Client: The target is a carbamoyltransferase C-terminal domain-containing protein, with this sequence: MTRGFDTPARTNTSDRSHGLATSRAVGKIAESGLFDEVFVPPAPGDAGTAIGAAATVHLQASPLPLSGIVGACYLGPSFAGHLPDLTRWPQLSELPVPGDPAEFLADQIAQGDIVGLFRGRIEAGPRALGNRSILASPLEPGVVARLNDTVKYREPFRPFAPMVTAERAAEYFTLGQESPYMSMASGVTALAREQIPAVVHANGTARVQTVTKDDNSFVHAVLESFARRTGVPVLINTSLNVKGKPICGPPDMALECLAESGLDALLLEGRWITK

The starting design is a 94-residue minibinder: SRIERLLEEALAVLEDPDDPEFDDRARAANDAVMAEWRSIDPSVFDEFINALFELLRKRVNQALAARTRREFDEFVDISRRVVRKLIRRLRAMS

Here is the predicted structure of the unmutated complex.
């Protein structure tokens, strides 16, 4: 049995998955059915080659589900239990979170808020996967324009990537497998074109993240709560940063990101910080 | 409702920050909202909505106390966003 980067039955894309064109090619390969399963490691670029090689060998040697690997992408530092000091930012205030934070967050997003989510360990790879993320409703196209204009500082029509519960992903996306790291572009269903065009690229694809409860139980609960309110189990997910800056690692970077951008609020380790 | 109408009037004032009478009009609109909010039984609104009213009071006062044009523009914009949040929340209750 051969080992390493050559996978006769599987495609390793760790060397080539930085651009949108690469993610579309990998997504088309997965949809084609030419391979049993396509795996893209959580850090598929140059910096992630060692992590990608280990994950590829694991999948070849073990029938373990892809969901067991998603936890590996949350390898950065944790700031659980830190209390924010807001004295540096007179425009920021903490407000109460009544009840379940996932229900509360989903309610704010359903009402049109663009919210930073800062919890647990930072993602190891280049993608925000729900621990250092900006979340927004895909159902209000004006929200996408506001994100582009006031946070990312790019063209107002540029779509953002969707995150979806794994259980309902097939209603909206045609990929046919889990995609926990946003590594593959998926085709979309007619329902997605009708209900969530804000996450669909001009070529009819979306770089989707699927979420199981085991992958990230909090984010899964937010998606379910949003679906109960709106009928749609899909949120916009993008990195918690302003254009040209790294993803916010420590709490003070996230507070600065809120203070200096068009974000409405930040859910910081369960605490609601707003402008 | 009366509180919703007062919030919409406050929003209209906050959307015209270059009005020569802005400070007097914003203070009067804020005072009217706060007086009406205080007259409503506290249990009518949940904890979060009541906190949003107190936040609005604070943000309008910060706009009126601003020492630079940048601070003024920032706190007026934030105040407009808080008023819009309150209007959305109150409409969702009906």
């Amino acid at each position: 049995m051969t080992r390493g980067f050559d996978t006769p039955a599987r495609t390793n894309t760790s060397d080539r998955s930085h651009g949108l064109a690469t993610s579309r090619a990998v997504g088309k390969i997965a949809e084609s059915g030419l391979f049993d399963e396509v795996f893209v490691p959580p850090a598929p670029g140059d910096a992630g080659t060692a992590i990608g090689a280990a994950a590829t060998v694991h999948l070849q040697a073990s029938p373990l589900p892809l969901s067991g690997i998603v936890g590996a992408c949350y390898l950065g530092p944790s700031f659980a239990g830190h209390l924010p000091d807001l004295t540096r930012w007179p425009q920021l205030s903490e407000l109460p979170v009544p009840g379940d934070p996932a229900e509360f967050l989903a309610d704010q997003i359903a009402q049109g808020d663009i919210v930073g989510l800062f919890r647990g360990r930072i993602e190891a790879g280049p993608r925000a996967l729900g621990n250092r993320s900006i979340l927004a409703s895909p159902l209000e196209p004006g929200v996408v324009a506001r994100l582009n204009d006031t946070v990312k500082y790019r063209e107002p029509f540029r779509p953002f990537a969707p995150m979806v519960t794994a259980e309902r992903a097939a209603e909206y996306f045609t990929l046919g497998q889990e995609s926990p790291y946003m590594s593959m572009a998926s085709g979309v269903t007619a329902l997605a074109r009708e209900q969530i065009p804000a996450v669909v690229h001009a070529n009819g694809t979306a770089r989707v993240q699927t979420v199981t409860k085991d992958d990230n139980s909090f984010v899964h609960a937010v998606l379910e709560s949003f679906a109960r309110r709106t009928g749609v189990p899909v949120l916009i997910n993008t990195s918690l940063n302003v254009k040209g800056k790294p993803i916010c690692g420590p709490p003070d970077m996230a507070l600065e990101c809120l203070a200096e951008s068009g974000l409405d609020a930040l859910l910081l380790e369960g605490r609601w910080i707003t402008k | 409702s009366r509180i919703e109408r007062l919030l919409e009037e406050a929003l209209a004032v906050l959307e015209d920050p270059d009005d020569p009478e802005f400070d007097d009009r914003a203070r009067a609109a804020n005072d009217a909202v706060m007086a009406e909010w205080r007259s409503i039984d506290p249990s009518v609104f949940d904890e979060f909505i009541n906190a949003l009213f107190e936040l609005l009071r604070k943000r309008v006062n910060q706009a009126l106390a601003a020492r630079t044009r940048r601070e003024f523009d920032e706190f007026v914009d934030i105040s407009r966003r808080v008023v819009r949040k309150l209007i959305r929340r109150l409409r969702a209750m009906s």

Where do they meet?

Consultant: The site spans the target's loop residues Pro90 and Gln91, a nonpolar patch of Leu95, Pro96, Pro98 and Phe104, and a polar helix face bearing Asp107, Gln108 and Gln111. The binder approaches with its third and fourth helices. Every structure and binding outcome here is a prediction, with no experimental measurement behind it. Each variant is compared with the reference, meaning the best design so far.

Client: Is the variant taking the binder's arginine 80 to methionine a poorer binder than the starting design?

Consultant: Yes, it is predicted to be far poorer. Arg80, on the fourth helix, has no stable contact with the target, yet the variant cannot be placed reliably. The contacts don't explain this, though the arginine may support the binder's own fold.

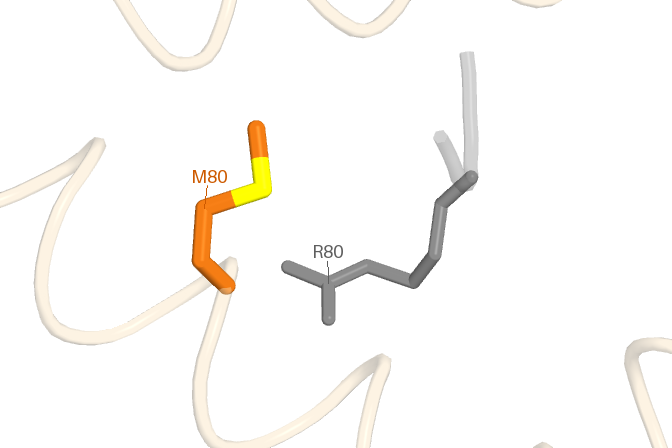
Binder arginine 80 to methionine, overlaid on the reference pose, with the old side chain gray, the new one orange and no target residue (otherwise blue) near enough to draw. Throughout, dashed lines are the polar contacts of just the one model drawn; the text follows the consensus of the predictions, so the two can differ.

Client: What are alanine 51 to leucine and arginine 88 to alanine together likely to do to binding?

Consultant: Likely diminish it greatly. In the reference, Ala51 on the third helix rests against the target's Pro96, and Arg88 on the fourth hydrogen-bonds to the backbone of target Gln111. The variant has no convincing binding mode. Leucine may crowd the proline, and alanine cannot supply that bond, but the two effects cannot be separated.

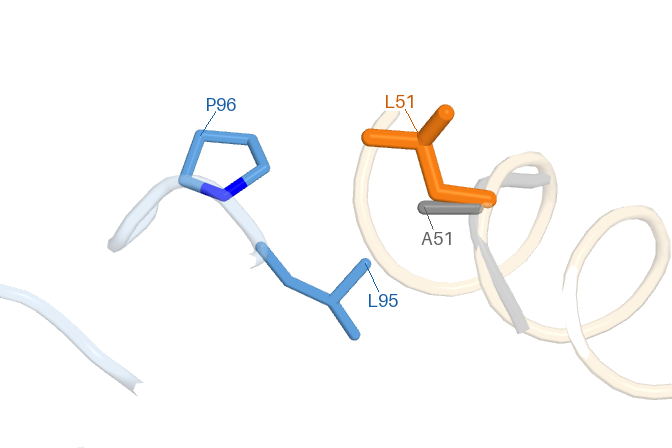
Binder alanine 51 to leucine, with target Leu95 and Pro96.

Client: Does glutamate 47 to phenylalanine reduce binding to the target?

Consultant: Yes, it sharply reduces predicted binding. Glu47, on the binder's third helix, lies against target Pro96. Aromatic rings often stack well on proline, but here the model finds no dependable complex. Perhaps this position needs a polar or flexible side chain.

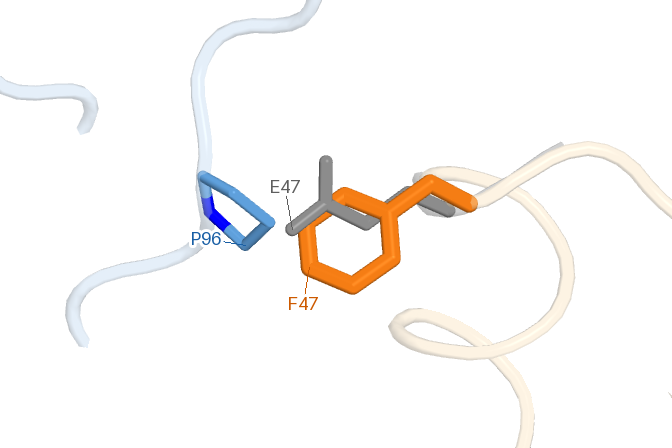
Binder glutamate 47 to phenylalanine, with target Pro96.

Client: Is the variant with lysine for leucine 55 and glutamine for arginine 88 a poorer binder than the reference?

Consultant: Yes, far poorer in the predictions. The binder's Leu55, on the third helix, only grazes target Ser93, Leu95, Thr274 and Lys275. Lysine lies against Leu95 and hydrogen-bonds to the Lys275 backbone, while binder Gln88 touches target Gln111 without the old backbone bond.

Elsewhere, binder Lys85 gains a hydrogen bond to target Gln108, but the binder's Gln62 and Phe75 lose their contacts with target Pro90, and its Glu74 loses a bond to target Gln91. A looser hold on that loop may be the cost, though neither mutation can be blamed alone.

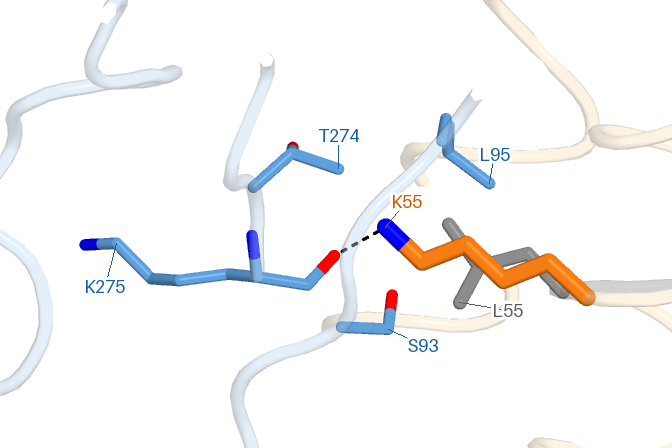
Binder leucine 55 to lysine, with target Ser93, Leu95, Thr274 and Lys275.

Client: What's leucine 55 to methionine likely to do to binding?

Consultant: Likely diminish it a great deal. Methionine settles against target Leu95, Thr274 and Lys275, which leucine only brushes, and binder Arg88 gains a hydrogen bond to target Gln111. Those contacts don't account for the loss, so a fuller-looking interface is no guarantee of a better design.

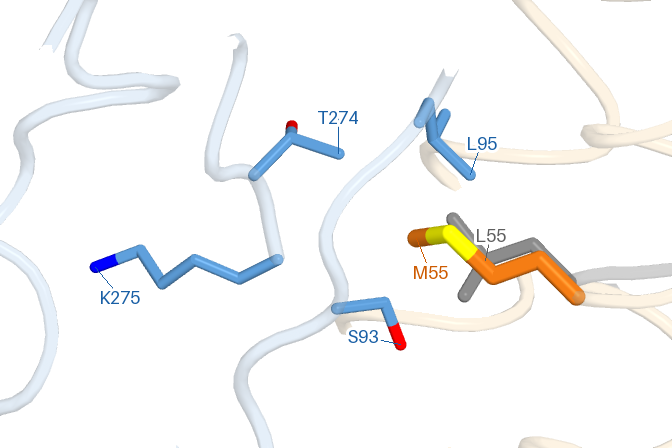
Binder leucine 55 to methionine, with target Ser93, Leu95, Thr274 and Lys275.

Client: Does aspartate 46 to asparagine, together with arginine 89 to glutamate, reduce binding?

Consultant: No, it increases predicted binding, and both mutations enter the reference. The binder's loop residue 46 goes from no lasting contact to a light touch on target Pro98. On the fourth helix, Arg89 forms a salt bridge with target Asp107. Glutamate gives that up and sits near the like charge, but hydrogen-bonds to target Gln108 and Gln111. Binder Lys85 also gains a bond to Gln108.

Glutamine amides are good donors to a carboxylate, so this network may outweigh the repulsion. The mutation at 46 could contribute too.

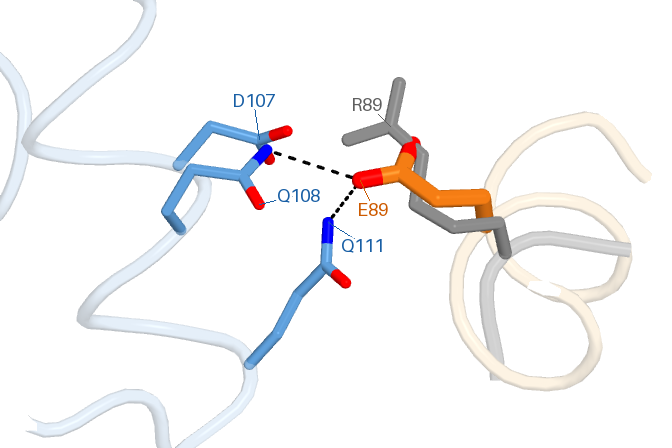
Binder arginine 89 to glutamate, with target Asp107, Gln108 and Gln111.

Client: Is the glutamate 47 to isoleucine variant a poorer binder than this new reference?

Consultant: Yes, it is expected to be much poorer. Glutamate's contact with target Pro96 gives way to a complex too uncertain to interpret. An aromatic and a branched hydrophobic residue fare alike here, which suggests that glutamate's charge or polarity matters beyond its packing.

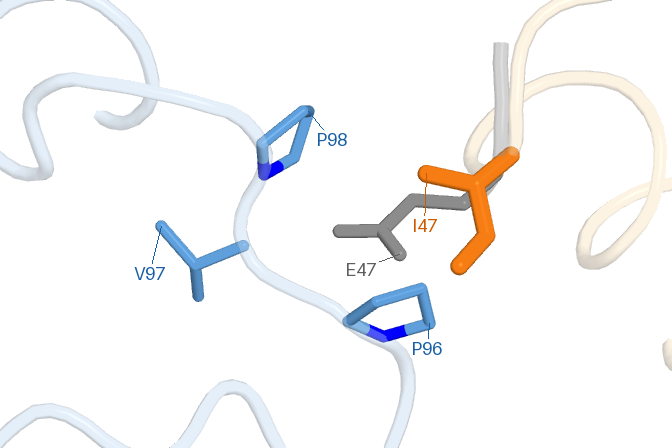
Binder glutamate 47 to isoleucine, with target Pro96, Val97 and Pro98.

Client: What are phenylalanine 48 to glutamate and glutamine 62 to leucine likely to do?

Consultant: Likely diminish binding severely, with no trustworthy placement of the binder. Both sit on its third helix. Phe48 nestles among target Leu95, Pro98, Phe104 and Gln108, and Gln62 hydrogen-bonds to the backbone of target Pro90. Burying a charge in that largely nonpolar patch should be costly, and leucine's side chain cannot hydrogen-bond. Either or both could be responsible.

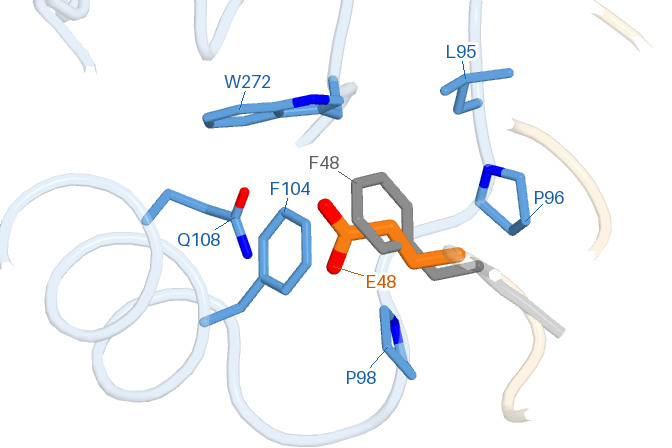
Binder phenylalanine 48 to glutamate, overlaid on the reference pose, with target residues including Leu95, Pro98, Phe104 and Gln108.

Client: Does leucine 55 to tyrosine, with glutamate 74 to aspartate, reduce binding?

Consultant: Yes, computed binding falls steeply, and no clear arrangement emerges. In the current reference, binder Leu55 sits against target Leu95, while Glu74 on the fourth helix skims target Gln91 and Ala259. Tyrosine may be too bulky for its space, but the shorter acid at 74 could also play a part.

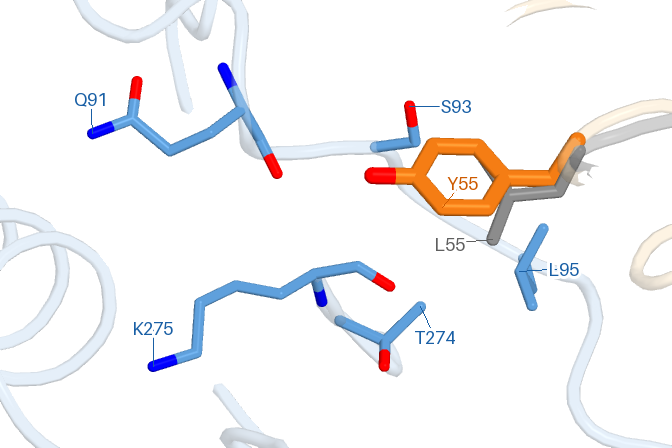
Binder leucine 55 to tyrosine, overlaid on the reference pose, with target Gln91, Ser93, Leu95, Thr274 and Lys275.

Client: Is the glutamate 89 to aspartate variant a poorer binder than the reference?

Consultant: Yes, a poorer one by prediction. Aspartate keeps the hydrogen bond to target Gln111 but loses the one to Gln108. It also no longer sits close to target Asp107, yet that relief apparently doesn't compensate. With the charge unchanged, glutamate's extra reach is the probable advantage.

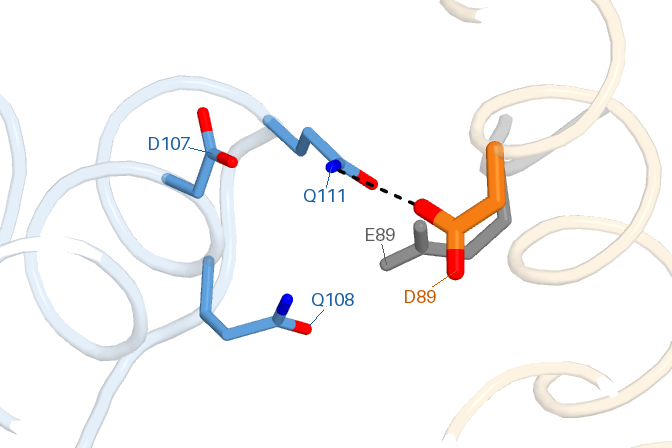
Binder glutamate 89 to aspartate, with target Asp107, Gln108 and Gln111.

Client: What's glutamate 74 to leucine likely to do to binding?

Consultant: Likely enhance it, so Leu74 joins Asn46 and Glu89 in the reference. Glutamate has only glancing contact with target Gln91 and Ala259, and leucine only with Gln91, so the contacts offer little explanation. Leucine may stabilize the binder's fourth helix, or remove a charge that has no good partner at the interface edge.

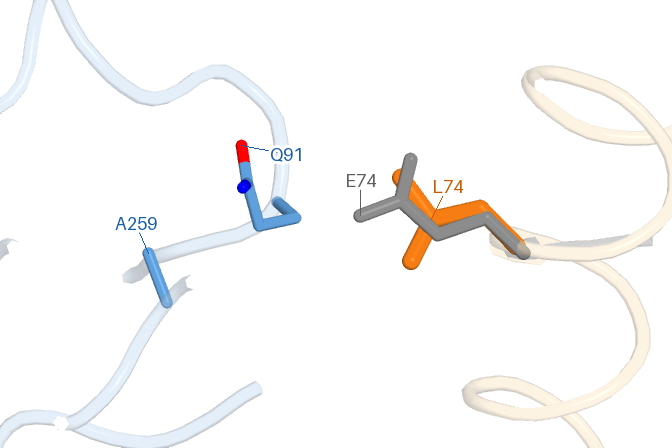
Binder glutamate 74 to leucine, with target Gln91 and Ala259.

Client: Does leucine 55 to valine reduce binding?

Consultant: Yes, it reduces modelled binding. Leucine rests on target Leu95, whereas valine scarcely reaches that residue, Ser93 or Lys275. Valine is shorter and less suited to a helix, and either property could explain the drop.

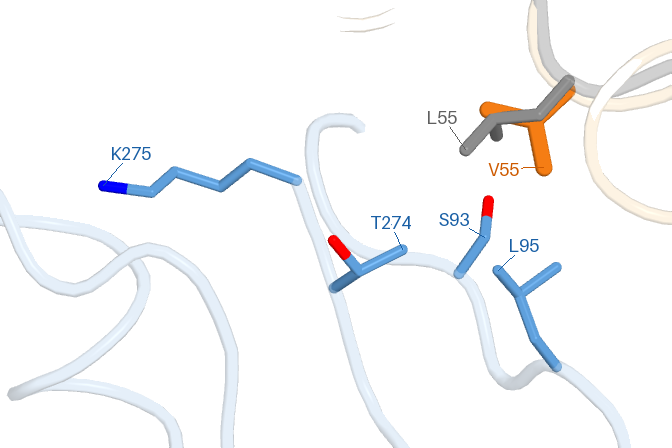
Binder leucine 55 to valine, with target Ser93, Leu95, Thr274 and Lys275.

Client: Is the isoleucine 78 to valine variant a poorer binder?

Consultant: No, it is predicted to be about equivalent, and the reference keeps isoleucine. Ile78, on the fourth helix, leans on target Gln91 and Lys275. Valine retains only the Lys275 contact, but binder Leu74 now packs against Gln91, which may make up the difference.

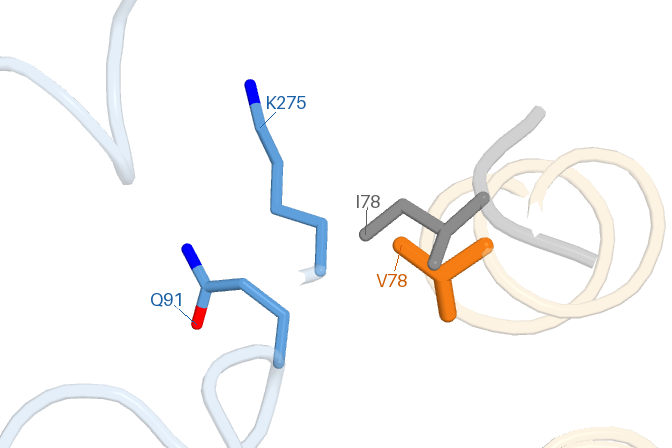
Binder isoleucine 78 to valine, with target Gln91 and Lys275.

Client: What's glutamate 21 to aspartate likely to do to binding?

Consultant: Likely next to nothing, so it isn't carried forward. This binder loop position keeps its charge and has no persistent target contact with either residue. Binder Ile78 loses its packing against target Gln91, at no apparent cost.

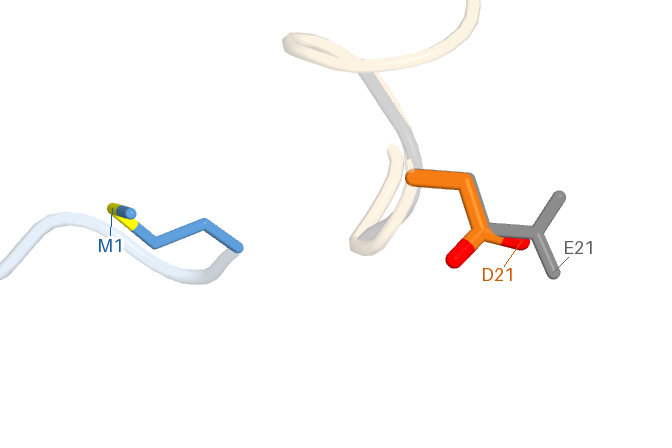
Binder glutamate 21 to aspartate, with the reference overlaid on the variant's pose and target Met1 drawn.

Client: Does arginine 69 to glutamate, combined with arginine 80 to methionine, reduce binding?

Consultant: Yes, the predicted reduction is large, and the binder has no well-defined position. Neither fourth-helix arginine steadily touches the target, so direct contacts give no reason. The mutation at 80 is damaging by itself in the starting design and may suffice here, leaving the role of 69 unknown.

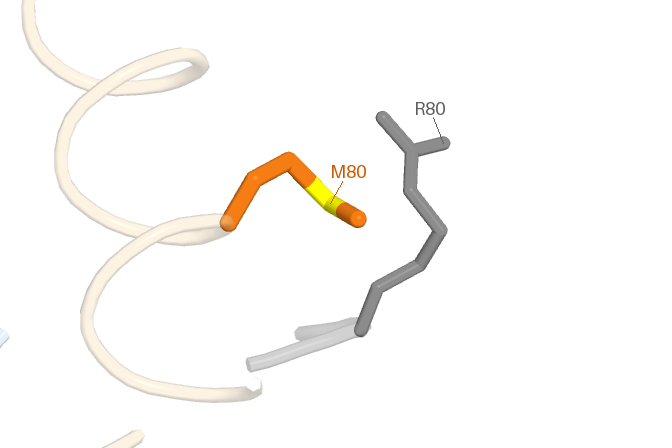
Binder arginine 80 to methionine, overlaid on the reference pose, with no target residue near enough to draw.

Client: Is the phenylalanine 75 to histidine variant a poorer binder than the reference?

Consultant: Yes, it is computed to be far poorer. Phe75, on the fourth helix, covers target Pro90 and Gln91, while histidine makes no sustained contact. Binder Gln62 also loses its bond to the Pro90 backbone. New packing of binder Asn46 on target Pro98, and binder Leu55 on target Ser93, doesn't compensate. The smaller, more polar ring probably fits the proline surface less well.

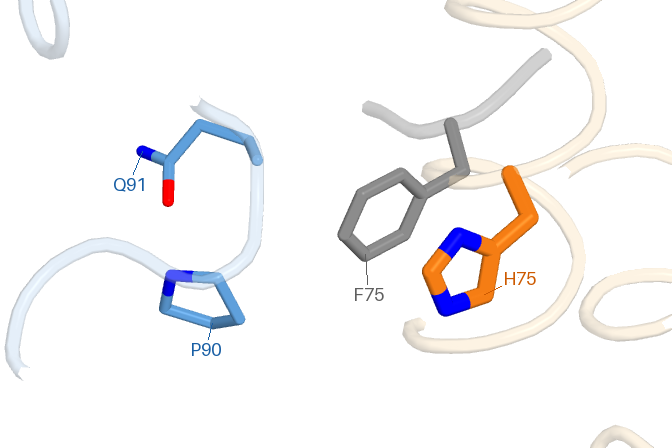
Binder phenylalanine 75 to histidine, with target Pro90 and Gln91.

Client: Which design comes out best overall?

Consultant: The one carrying aspartate 46 to asparagine, glutamate 74 to leucine and arginine 89 to glutamate. It is predicted to bind far better than the start, with a confidently modelled interface. Its sequence is: SRIERLLEEALAVLEDPDDPEFDDRARAANDAVMAEWRSIDPSVFNEFINALFELLRKRVNQALAARTRREFDLFVDISRRVVRKLIRELRAMS

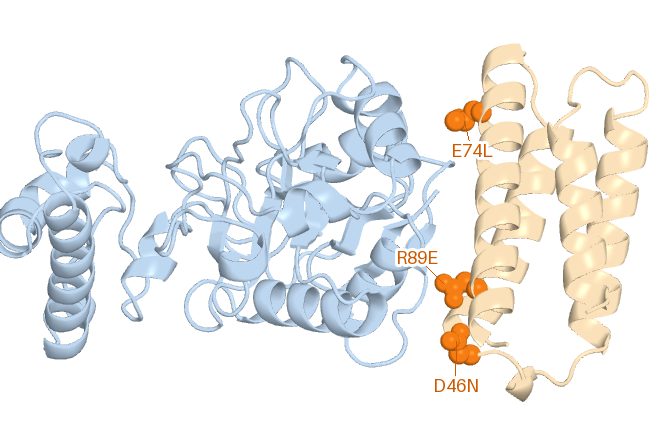
The whole final complex, with the target pale blue, the binder pale orange and side chains that differ from the start as orange spheres.

Client: So what does this target want from a binder?

Consultant: The predictions favor a nonpolar center flanked by hydrogen bonds. The binder's Phe48, Ala51, Leu52 and Leu55 cover the patch around target Leu95 and Pro96, with leucine preferred at 55 over both methionine and valine. At the target's Pro90 and Gln91, they favor phenylalanine at binder position 75, alongside backbone hydrogen bonds from Gln62 and Arg59, although Arg59 is never varied. Nearby, leucine beats glutamate at 74, and either isoleucine or valine serves at 78.

Facing target Gln108 and Gln111, the favored design has long polar side chains: Glu89, and Lys85, which also forms a salt bridge with target Asp113.

The predictions disfavor hydrophobic replacements for the binder's Glu47, histidine at 75, aspartate at 89, and methionine in place of Arg80, even though that arginine lies off the interface. A charge at 48 and extra bulk at 51 also look risky, but that evidence comes only from paired mutations.